The target was an NAD(P)H-dependent oxidoreductase from Gammaproteobacteria.

Target sequence: MADAVQRGAIRSGDGEVKVTSLFAAQAGPLDLIRSDAVIFATPENFGYLSGAMKDFLDRVFYPCQGRLEGMPYSVVIGAGNDGSGALKALRRIVRGLALHEVQEAIICQGRLEAETIERCEELGETMSAGLAMGVF

Starting minibinder sequence: GLSLDEYVDRYGDPELARLMRQLFPNERDPRRLERNYERLKILARIMARQARREHPDASFEEIVRRALEDLIGFLDRLMEARARRQ

Predicted starting complex, target first:
């Protein structure tokens, strides 16, 4: 899922939008503070965020508090079930950081199908094209 | 017949031209205007594919109408995000 998002974002943002992909364990507060938008990609584990994503959000919450207001975000979730627990958990945390959800979340239940890959590419394309036009 | 992308390009154009005037009223560089118009077309095609997945029995005319509404909605959300960051 994350690779498809990155492909889409690079395609439509070429030359005007820098696209960086990081694993949650390797990312920190400056990666958010220095960004104009963020796309979260997480599995749903036991009805919740991955441990790595939760750890990332815990580490960045207070250092970023008050510094990310209005940052556009979008979400992709890979789940064995409906993914609603991970999505709800993510939204609750990022609302505390005043991030702004700008696209409908993508939840992939089960096997990753071609249509879902296309939707992930489109999500990345949409974010990057919006950024490139400078409407934010 | 026309592909969905081709249909969107042909029949979405008047509304995209209107959006360009609303979004970039003071832009004078024709190359930036052309690039941003191309980006609006990309977005309109994406929204149309999404609308067709959600409404597979709808006509292409209805799909284009929904796609333009979704595009405007996305742009509104981005502008809201920008306003909150200031």
């Amino acid at each position: 899922m994350a690779d498809a998002v990155q492909r889409g974002a690079i395609r439509s943002g070429d030359g005007e939008v820098k696209v960086t992909s990081l694993f949650a364990a390797q990312a920190g507060p400056l990666d958010l503070i220095r960004s104009d938008a963020v796309i979260f990609a997480t599995p749903e584990n036991f009805g919740y965020l991955s441990g790595a994503m939760k750890d990332f959000l815990d580490r960045v919450f207070y250092p970023c508090q008050g510094r990310l207001e209005g940052m556009p975000y979008s979400v992709v979730i890979g789940a064995g079930n409906d993914g609603s627990g991970a999505l709800k958990a993510l939204r609750r945390i990022v609302r505390g950081l005043a991030l702004h959800e700008v696209q409908e979340a993508i939840i992939c239940q089960g096997r990753l199908e071609a249509e879902t890959i296309e939707r992930c590419e489109e999500l990345g394309e949409t974010m990057s094209a919006g950024l490139a036009m400078g409407v934010f | 017949g026309l592909s969905l992308d081709e249909y969107v390009d042909r029949y979405g154009d008047p509304e995209l031209a209107r959006l360009m005037r609303q979004l970039f009223p003071n832009e004078r560089d024709p190359r930036r205007l052309e690039r941003n118009y191309e980006r609006l077309k990309i977005l309109a095609r994406i929204m149309a594919r999404q609308a067709r997945r959600e409404h597979p029995d709808a006509s292409f005319e209805e799909i284009v109408r929904r796609a333009l509404e979704d595009l405007i909605g996305f742009l509104d959300r981005l502008m809201e995000a920008r306003a909150r960051r200031q």

All structures and binding effects described here were computed, and none is an experimental observation.

The first variant, with methionine in place of binder Phe24, serine in place of Asn36 and isoleucine in place of Leu78, came out behind in the prediction. Loop residue 24 lost target Met133, and residue 78, in helix 3, kept target Pro72 and Val102 but lost Gly130 and Val135. Ser36 still met target Met133, so thinner hydrophobic packing at the other sites was the likelier cause.

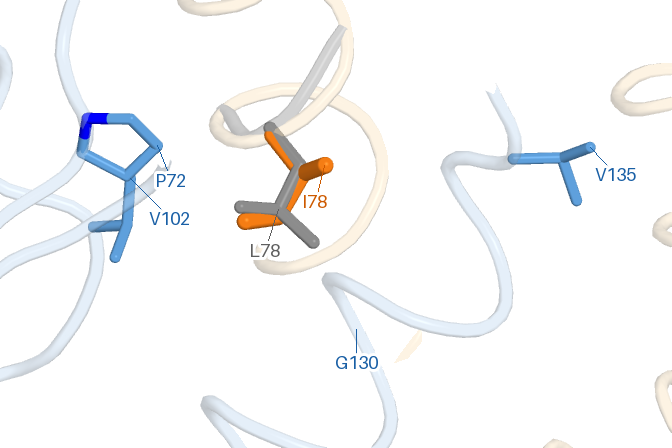
Isoleucine (orange) in place of Leu78 (gray), with target Pro72, Val102, Gly130 and Val135 (blue). Each close-up shows one of several predicted models, with close polar atoms joined by dashes; only those that persist from model to model count as bonds in the text.

Tyrosine in place of Arg35, glutamine in place of Asn36 and lysine in place of Arg82 left the prediction essentially unchanged. Binder residues 35 and 39 lost their salt bridges to target Glu16, as did Arg49 to target Glu122. Tyr35 instead lay against target Glu16 and Ala132, and Gln36 hydrogen-bonded to the target backbone at Met133, perhaps compensating. Lys82 stayed on target Phe136.

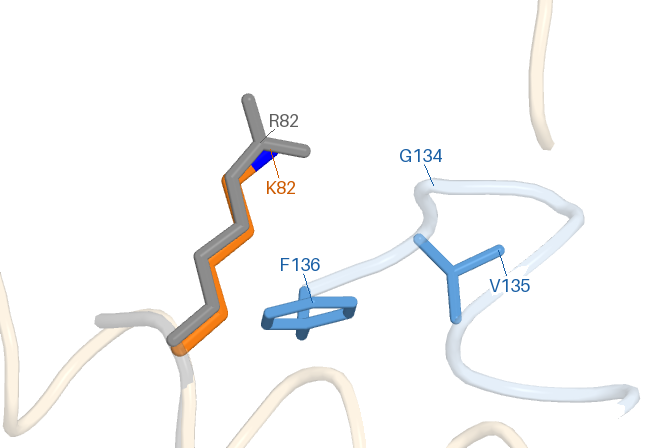
Lysine in place of Arg82, with target Gly134, Val135 and Phe136.

A variant with tryptophan in place of both Phe24 and Leu75, and leucine in place of Arg82, was computed to be favorable and became the parent sequence. Trp24 retained target Met133, while Trp75 covered Met133 and Gly134 where leucine had made only glancing contact. Leu82 exchanged target Phe136 for Pro72, Gly134 and Val135. Added nonpolar surface plausibly suited the target's hydrophobic C-terminus, although no single mutation could be credited.

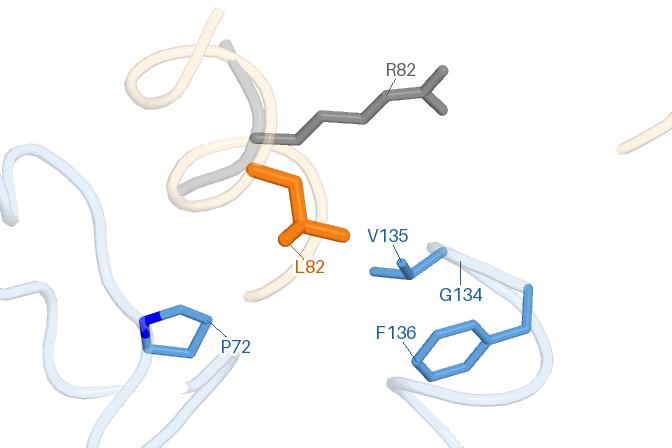
Leucine in place of Arg82, with target Pro72, Gly134, Val135 and Phe136.

Alanine in place of both Ile46 and Met47, with lysine in place of Arg49, came out far behind in the prediction, and no reliable complex was obtained. Of these helix 2 residues, only Ile46 had been well engaged, against target Glu122 and Glu125. The alanines may have removed packing both there and within the binder.

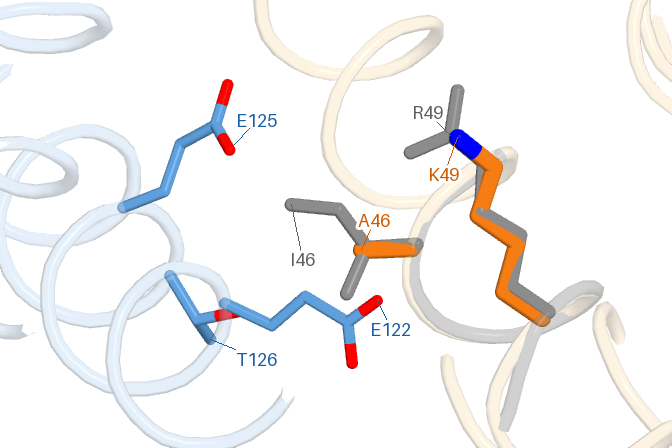
Alanine in place of Ile46 and lysine in place of Arg49, overlaid on the parent pose, with target Glu122, Glu125 and Thr126.

Valine in place of Leu78, isoleucine in place of Met79 and proline in place of Leu82 were together computed to be strongly unfavorable, leaving the binder's placement uncertain. Both leucines had rested on target Pro72, whereas Met79 had only grazed target Gly134. Proline and β-branched residues suit helices poorly and may have disturbed the end of helix 3.

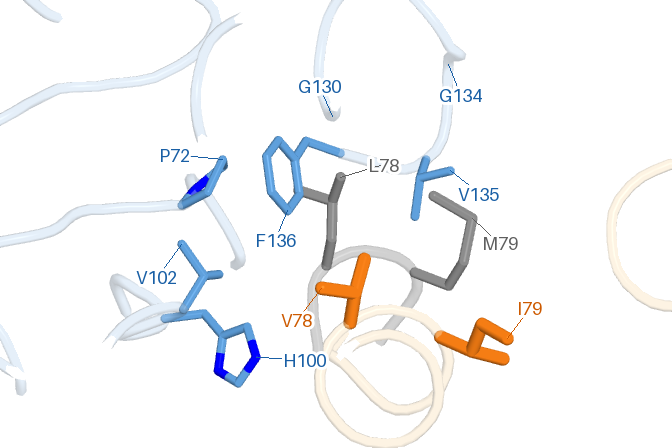
Valine in place of Leu78 and isoleucine in place of Met79, with target residues including Pro72, Gly130 and Gly134.

With glycine in place of Ala67, the design fell far behind in the prediction. Neither residue made steady contact with the target, yet binder Arg32 and Gln50 lost hydrogen bonds to target Phe136 and Glu122, and packing around the target's C-terminus changed. Glycine's flexibility may have loosened helix 3.

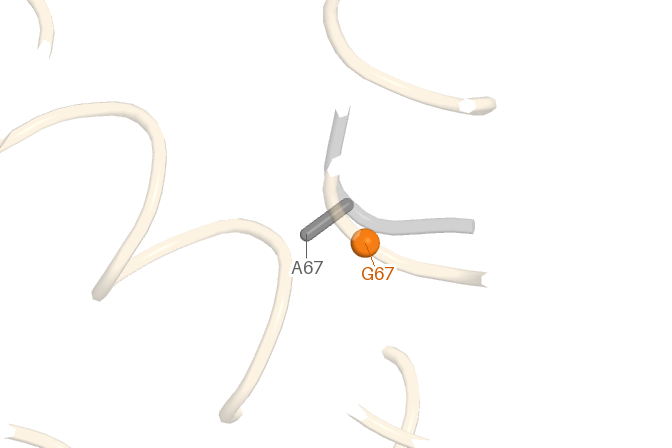
Glycine in place of Ala67, with no target residue near enough to draw.

The variant carrying phenylalanine in place of Leu43 and histidine in place of both Arg53 and Arg84 was computed to be highly unfavorable and gave no dependable pose. Leu43 had fitted against target Thr126 and Ala129, where a ring may have been too bulky. Mostly neutral histidine was also unlikely to reproduce Arg53's salt bridges to target Glu118 and Glu122, and Arg84's hydrogen bond to target His100 was put at risk.

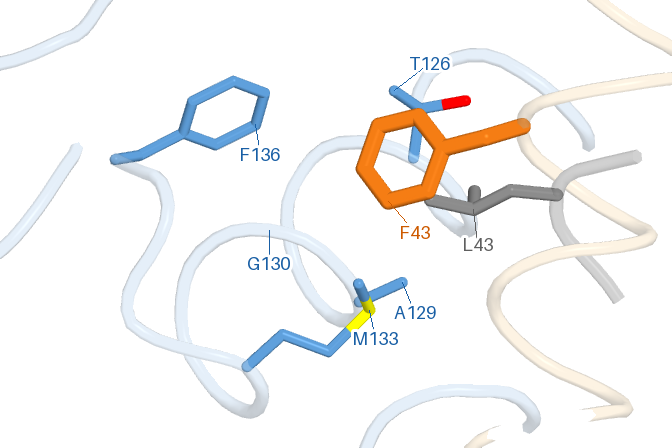
Phenylalanine in place of Leu43, with target Thr126, Ala129, Gly130, Met133 and Phe136.

Isoleucine in place of Leu43, tyrosine in place of Arg53 and lysine in place of Arg77 came out far behind, with no convincing complex predicted. Tyrosine removed the positive charge facing the target's glutamates, and isoleucine reshaped the side chain facing target Thr126. Lysine may also have failed to reproduce Arg77's hydrogen bond to the target backbone at Val102.

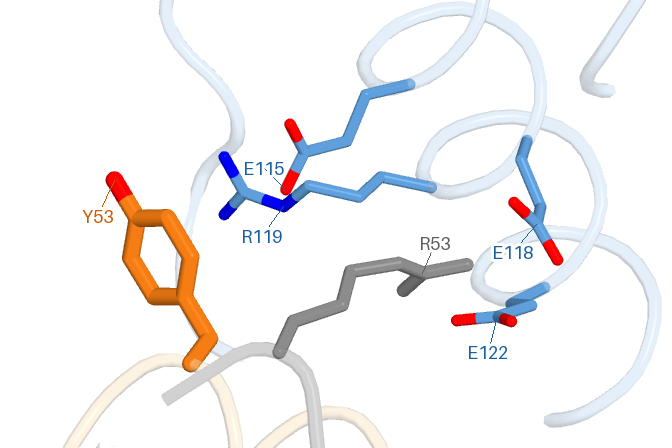
Tyrosine in place of Arg53, with target Glu115, Glu118, Arg119 and Glu122.

Tyrosine in place of Arg39 was by itself computed to be strongly unfavorable, and the pose became unreliable. This helix 2 arginine had paired with target Glu16 while lying across Ala129, Ala132 and Met133. Since the second variant had tolerated losing that salt bridge, the fit of the long, flexible side chain probably mattered too.

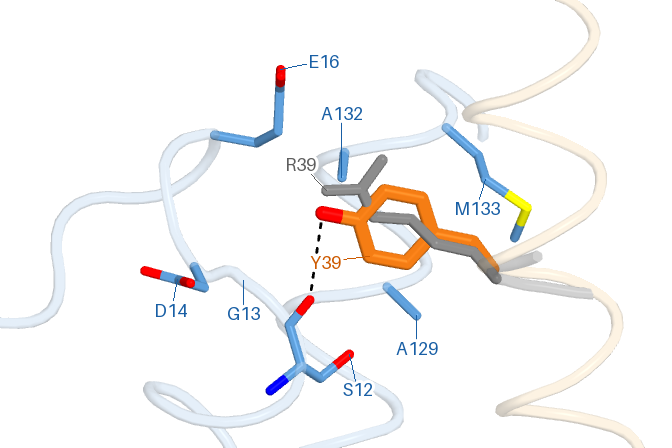
Tyrosine in place of Arg39, with target residues including Glu16, Ala129, Ala132 and Met133.

Tyrosine in place of both Trp24 and Arg77, with leucine in place of Ile42, came out far behind in the prediction. Tyr24 gained a hydrogen bond to the target backbone at Met133, and residue 42 remained peripheral. The binder shifted, however, and Tyr77 touched only target His100, without arginine's hydrogen bond to Val102, a possible source of the penalty.

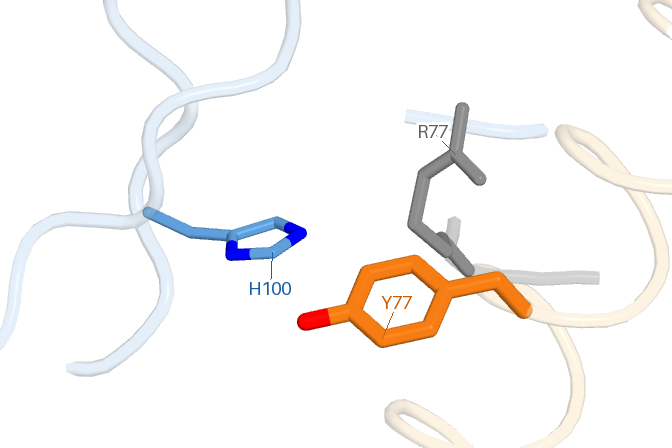
Tyrosine in place of Arg77, with target His100 and the parent binder overlaid on the new pose.

Asparagine in place of Leu78 was computed to be very unfavorable. It left target Pro72 and Gly130, hydrogen-bonded to His100 and lay against Val135 and Phe136. In this parent sequence, the new polar contact apparently did not repay the loss of leucine's packing.

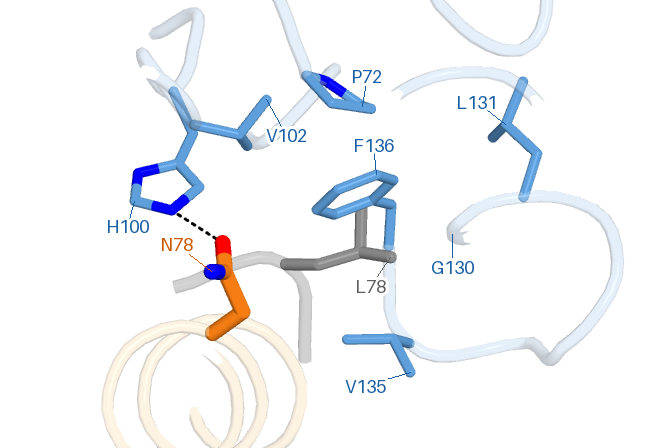
Asparagine in place of Leu78, with target residues including Pro72, His100, Gly130, Val135 and Phe136.

Combining methionine in place of Ile46, lysine in place of Arg77 and glutamate in place of Arg85 put the design far behind, without a trustworthy predicted pose. The original residues had met the target at Glu122 and Glu125, His100 and Val102, and Gly70 and Met71, respectively. With contacts on both helices altered, the cause could not be localized.

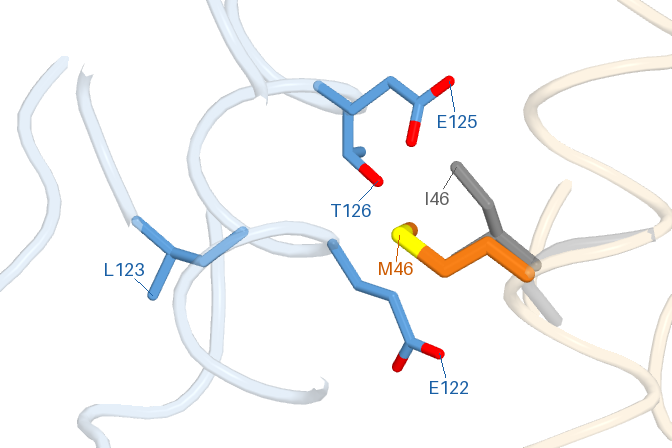
Methionine in place of Ile46, overlaid on the parent pose, with target Glu122, Leu123, Glu125 and Thr126.

Tyrosine in place of Arg77, made alone, was computed to be strongly unfavorable and yielded no reliable complex. Arginine's hydrogen bonds to target His100 and Val102 therefore seemed important for anchoring helix 3 in this parent sequence.

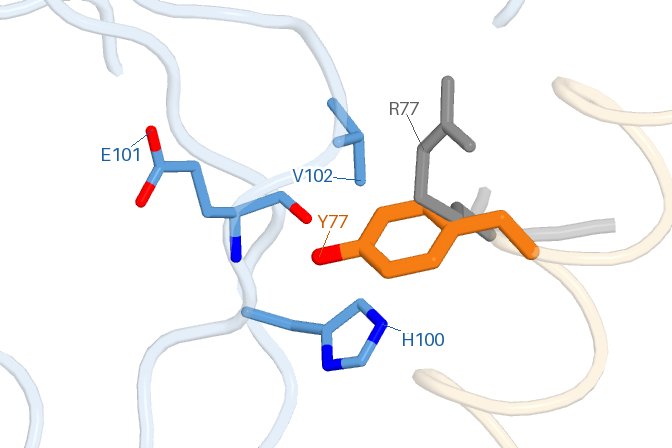
Tyrosine in place of Arg77, overlaid on the parent pose, with target His100, Glu101 and Val102.

A variant with tyrosine in place of Trp24, leucine in place of Trp75 and asparagine in place of Leu78 came out ahead in the prediction and became the parent sequence. Tyr24 hydrogen-bonded to the target backbone at Met133, and Asn78 bonded to target His100 while touching Val102 and Phe136. Binder Leu75 and Met79 settled on target Val135, and Phe74 and Leu82 on target Phe136. Because asparagine alone had been costly, removing one or both bulky tryptophans presumably allowed this arrangement to pay off.

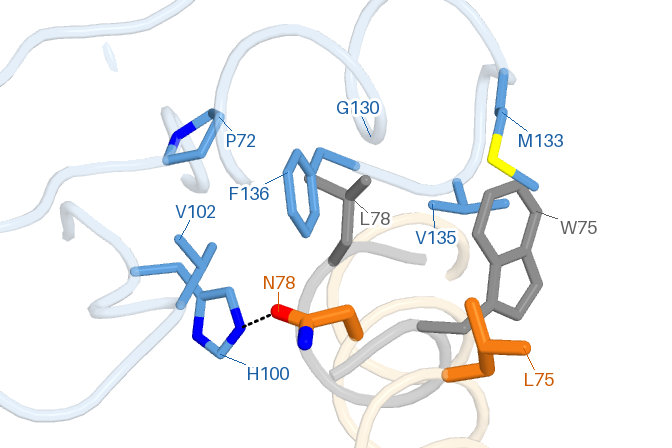
Asparagine in place of Leu78 and leucine in place of Trp75, with target residues including His100, Val102, Val135 and Phe136.

Phenylalanine in place of Met79 was computed to be unfavorable. Methionine had nestled against target Val135, which the ring only brushed, suggesting that flexibility counted for more than size here.

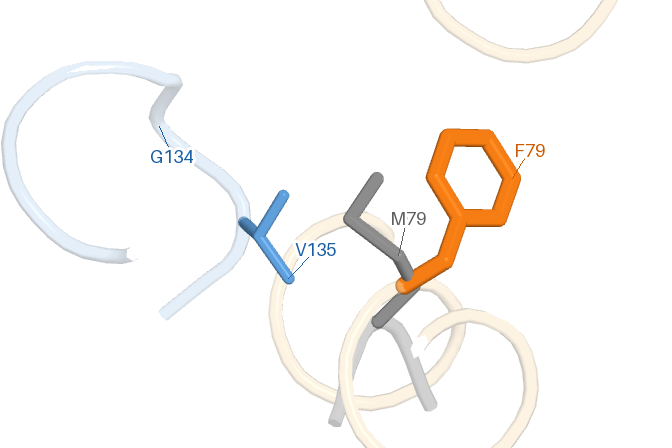
Phenylalanine in place of Met79, with target Gly134 and Val135.

Tyrosine in place of Arg77, introduced into the current parent sequence, came out ahead in the prediction and was carried forward. Here Arg77 had no steady target contact left to lose, whereas tyrosine lay against target His100 and Val102 and hydrogen-bonded to the backbone of Glu101. The mutation that had earlier displaced a working anchor now appeared to fill a vacancy.

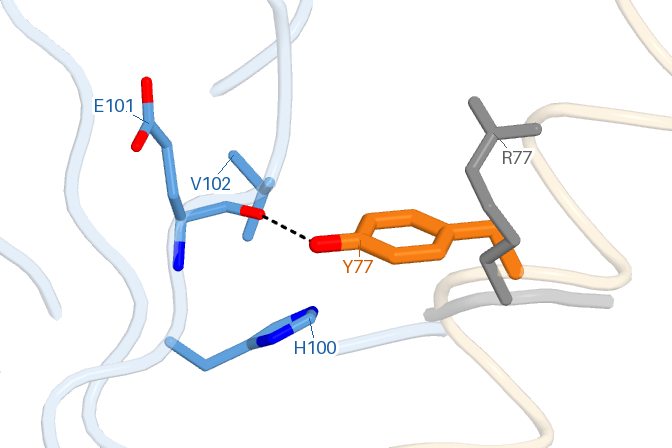
Tyrosine in place of Arg77, with target His100, Glu101 and Val102.

Glutamate in place of Arg53, methionine in place of Leu82 and glutamine in place of Arg85 were computed to be highly unfavorable. Residues 82 and 85 kept their contacts with target Phe136 and Gly70. Glu53, however, gave up the salt bridges to target Glu118 and Glu122 and brought negative charge near Glu115 and Glu118, probably outweighing its new pairing with target Arg119.

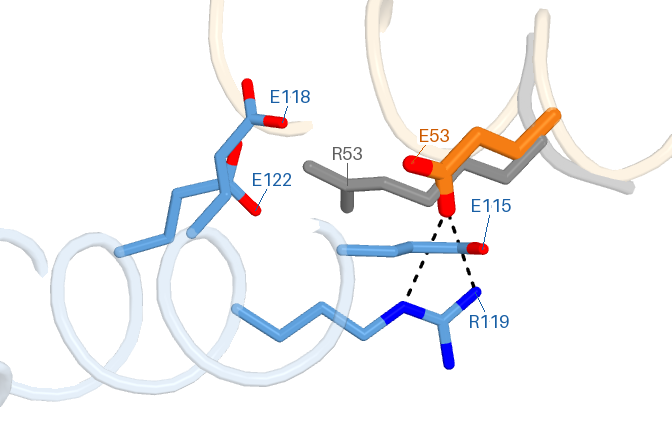
Glutamate in place of Arg53, with target Glu115, Glu118, Arg119 and Glu122.

The prediction was about level for proline in place of Ser59, serine in place of Asp70 and lysine in place of Leu82, so the parent sequence was retained. Binder positions 59 and 70 had no steady target contact before or after. Lys82 kept target Phe136 and added a hydrogen bond to the backbone of Gly134, while binder Ala81 lost target His100.

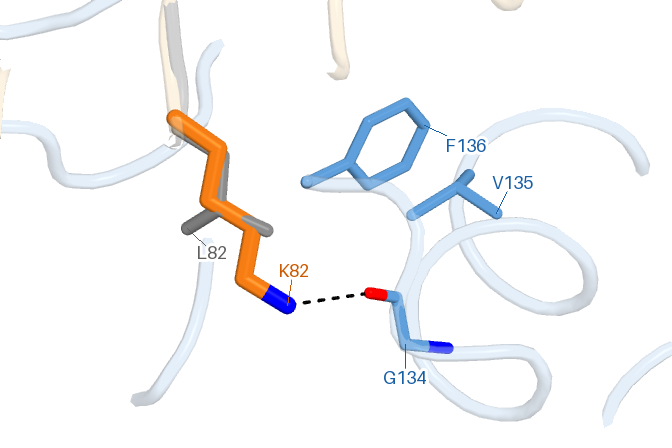
Lysine in place of Leu82, with target Gly134, Val135 and Phe136.

Tyrosine in place of Leu40, lysine in place of Leu75 and arginine in place of Tyr77 came out far behind in the prediction, with no dependable pose. The leucines had contacted target Met133 and Val135, nonpolar surfaces where added bulk or charge may have fitted poorly. The aromatic contact with target His100 and Val102 was removed as well.

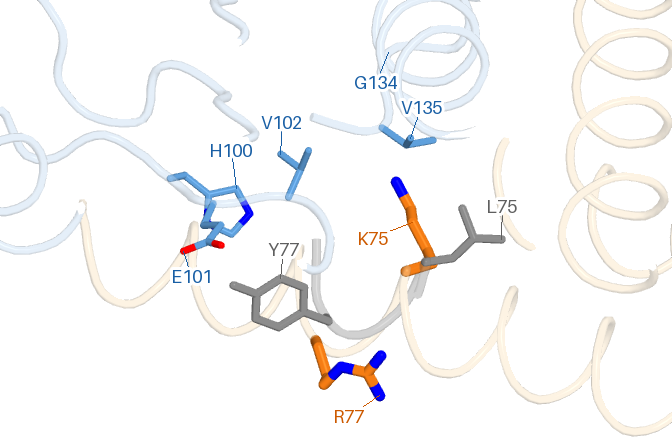
Lysine in place of Leu75 and arginine in place of Tyr77, overlaid on the parent pose, with target His100, Glu101, Val102, Gly134 and Val135.

The best design overall carried tyrosine in place of both Phe24 and Arg77, asparagine in place of Leu78 and leucine in place of Arg82. It came out far ahead of the starting design in the prediction, with a confidently modelled interface.

Final minibinder sequence: GLSLDEYVDRYGDPELARLMRQLYPNERDPRRLERNYERLKILARIMARQARREHPDASFEEIVRRALEDLIGFLDYNMEALARRQ

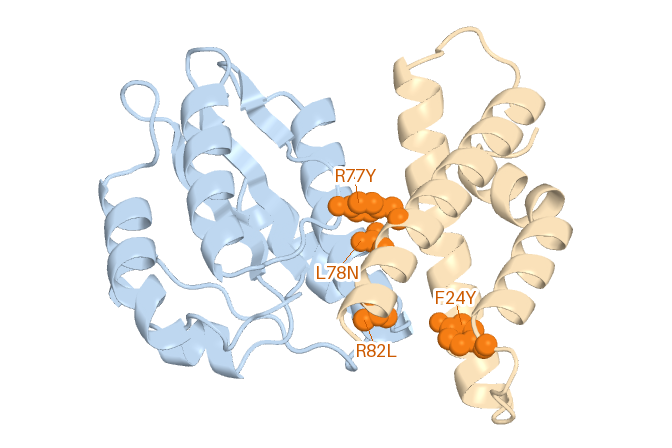
The final complex, with the target pale blue, the binder pale orange and side chains differing from the start as orange spheres.

Along helix 2, the predictions favored long basic side chains at binder Arg39, facing target Glu16, and Arg53, facing target Glu118 and Glu122. Between them, aliphatic Leu40, Leu43 and Ile46 covered the target helix from Met133 back to Glu122. At the target's C-terminus, the preferred design offered Tyr24 to the backbone of Met133, Leu75 and flexible Met79 to Val135, and Phe74 and residue 82 to Phe136, with either leucine or lysine tolerated at 82. The target loop from His100 to Val102 was best served by the hydrogen bonding and packing of binder Tyr77 and Asn78, but only once the tryptophans at 24 and 75 were gone.

The predictions argued against aromatic rings at binder positions 39 and 79 and glycine at 67. Less directly, since several mutations came together, they also discouraged losing the positive charge at 53, trimming Ile46, placing a charge at 75 and introducing proline into helix 3.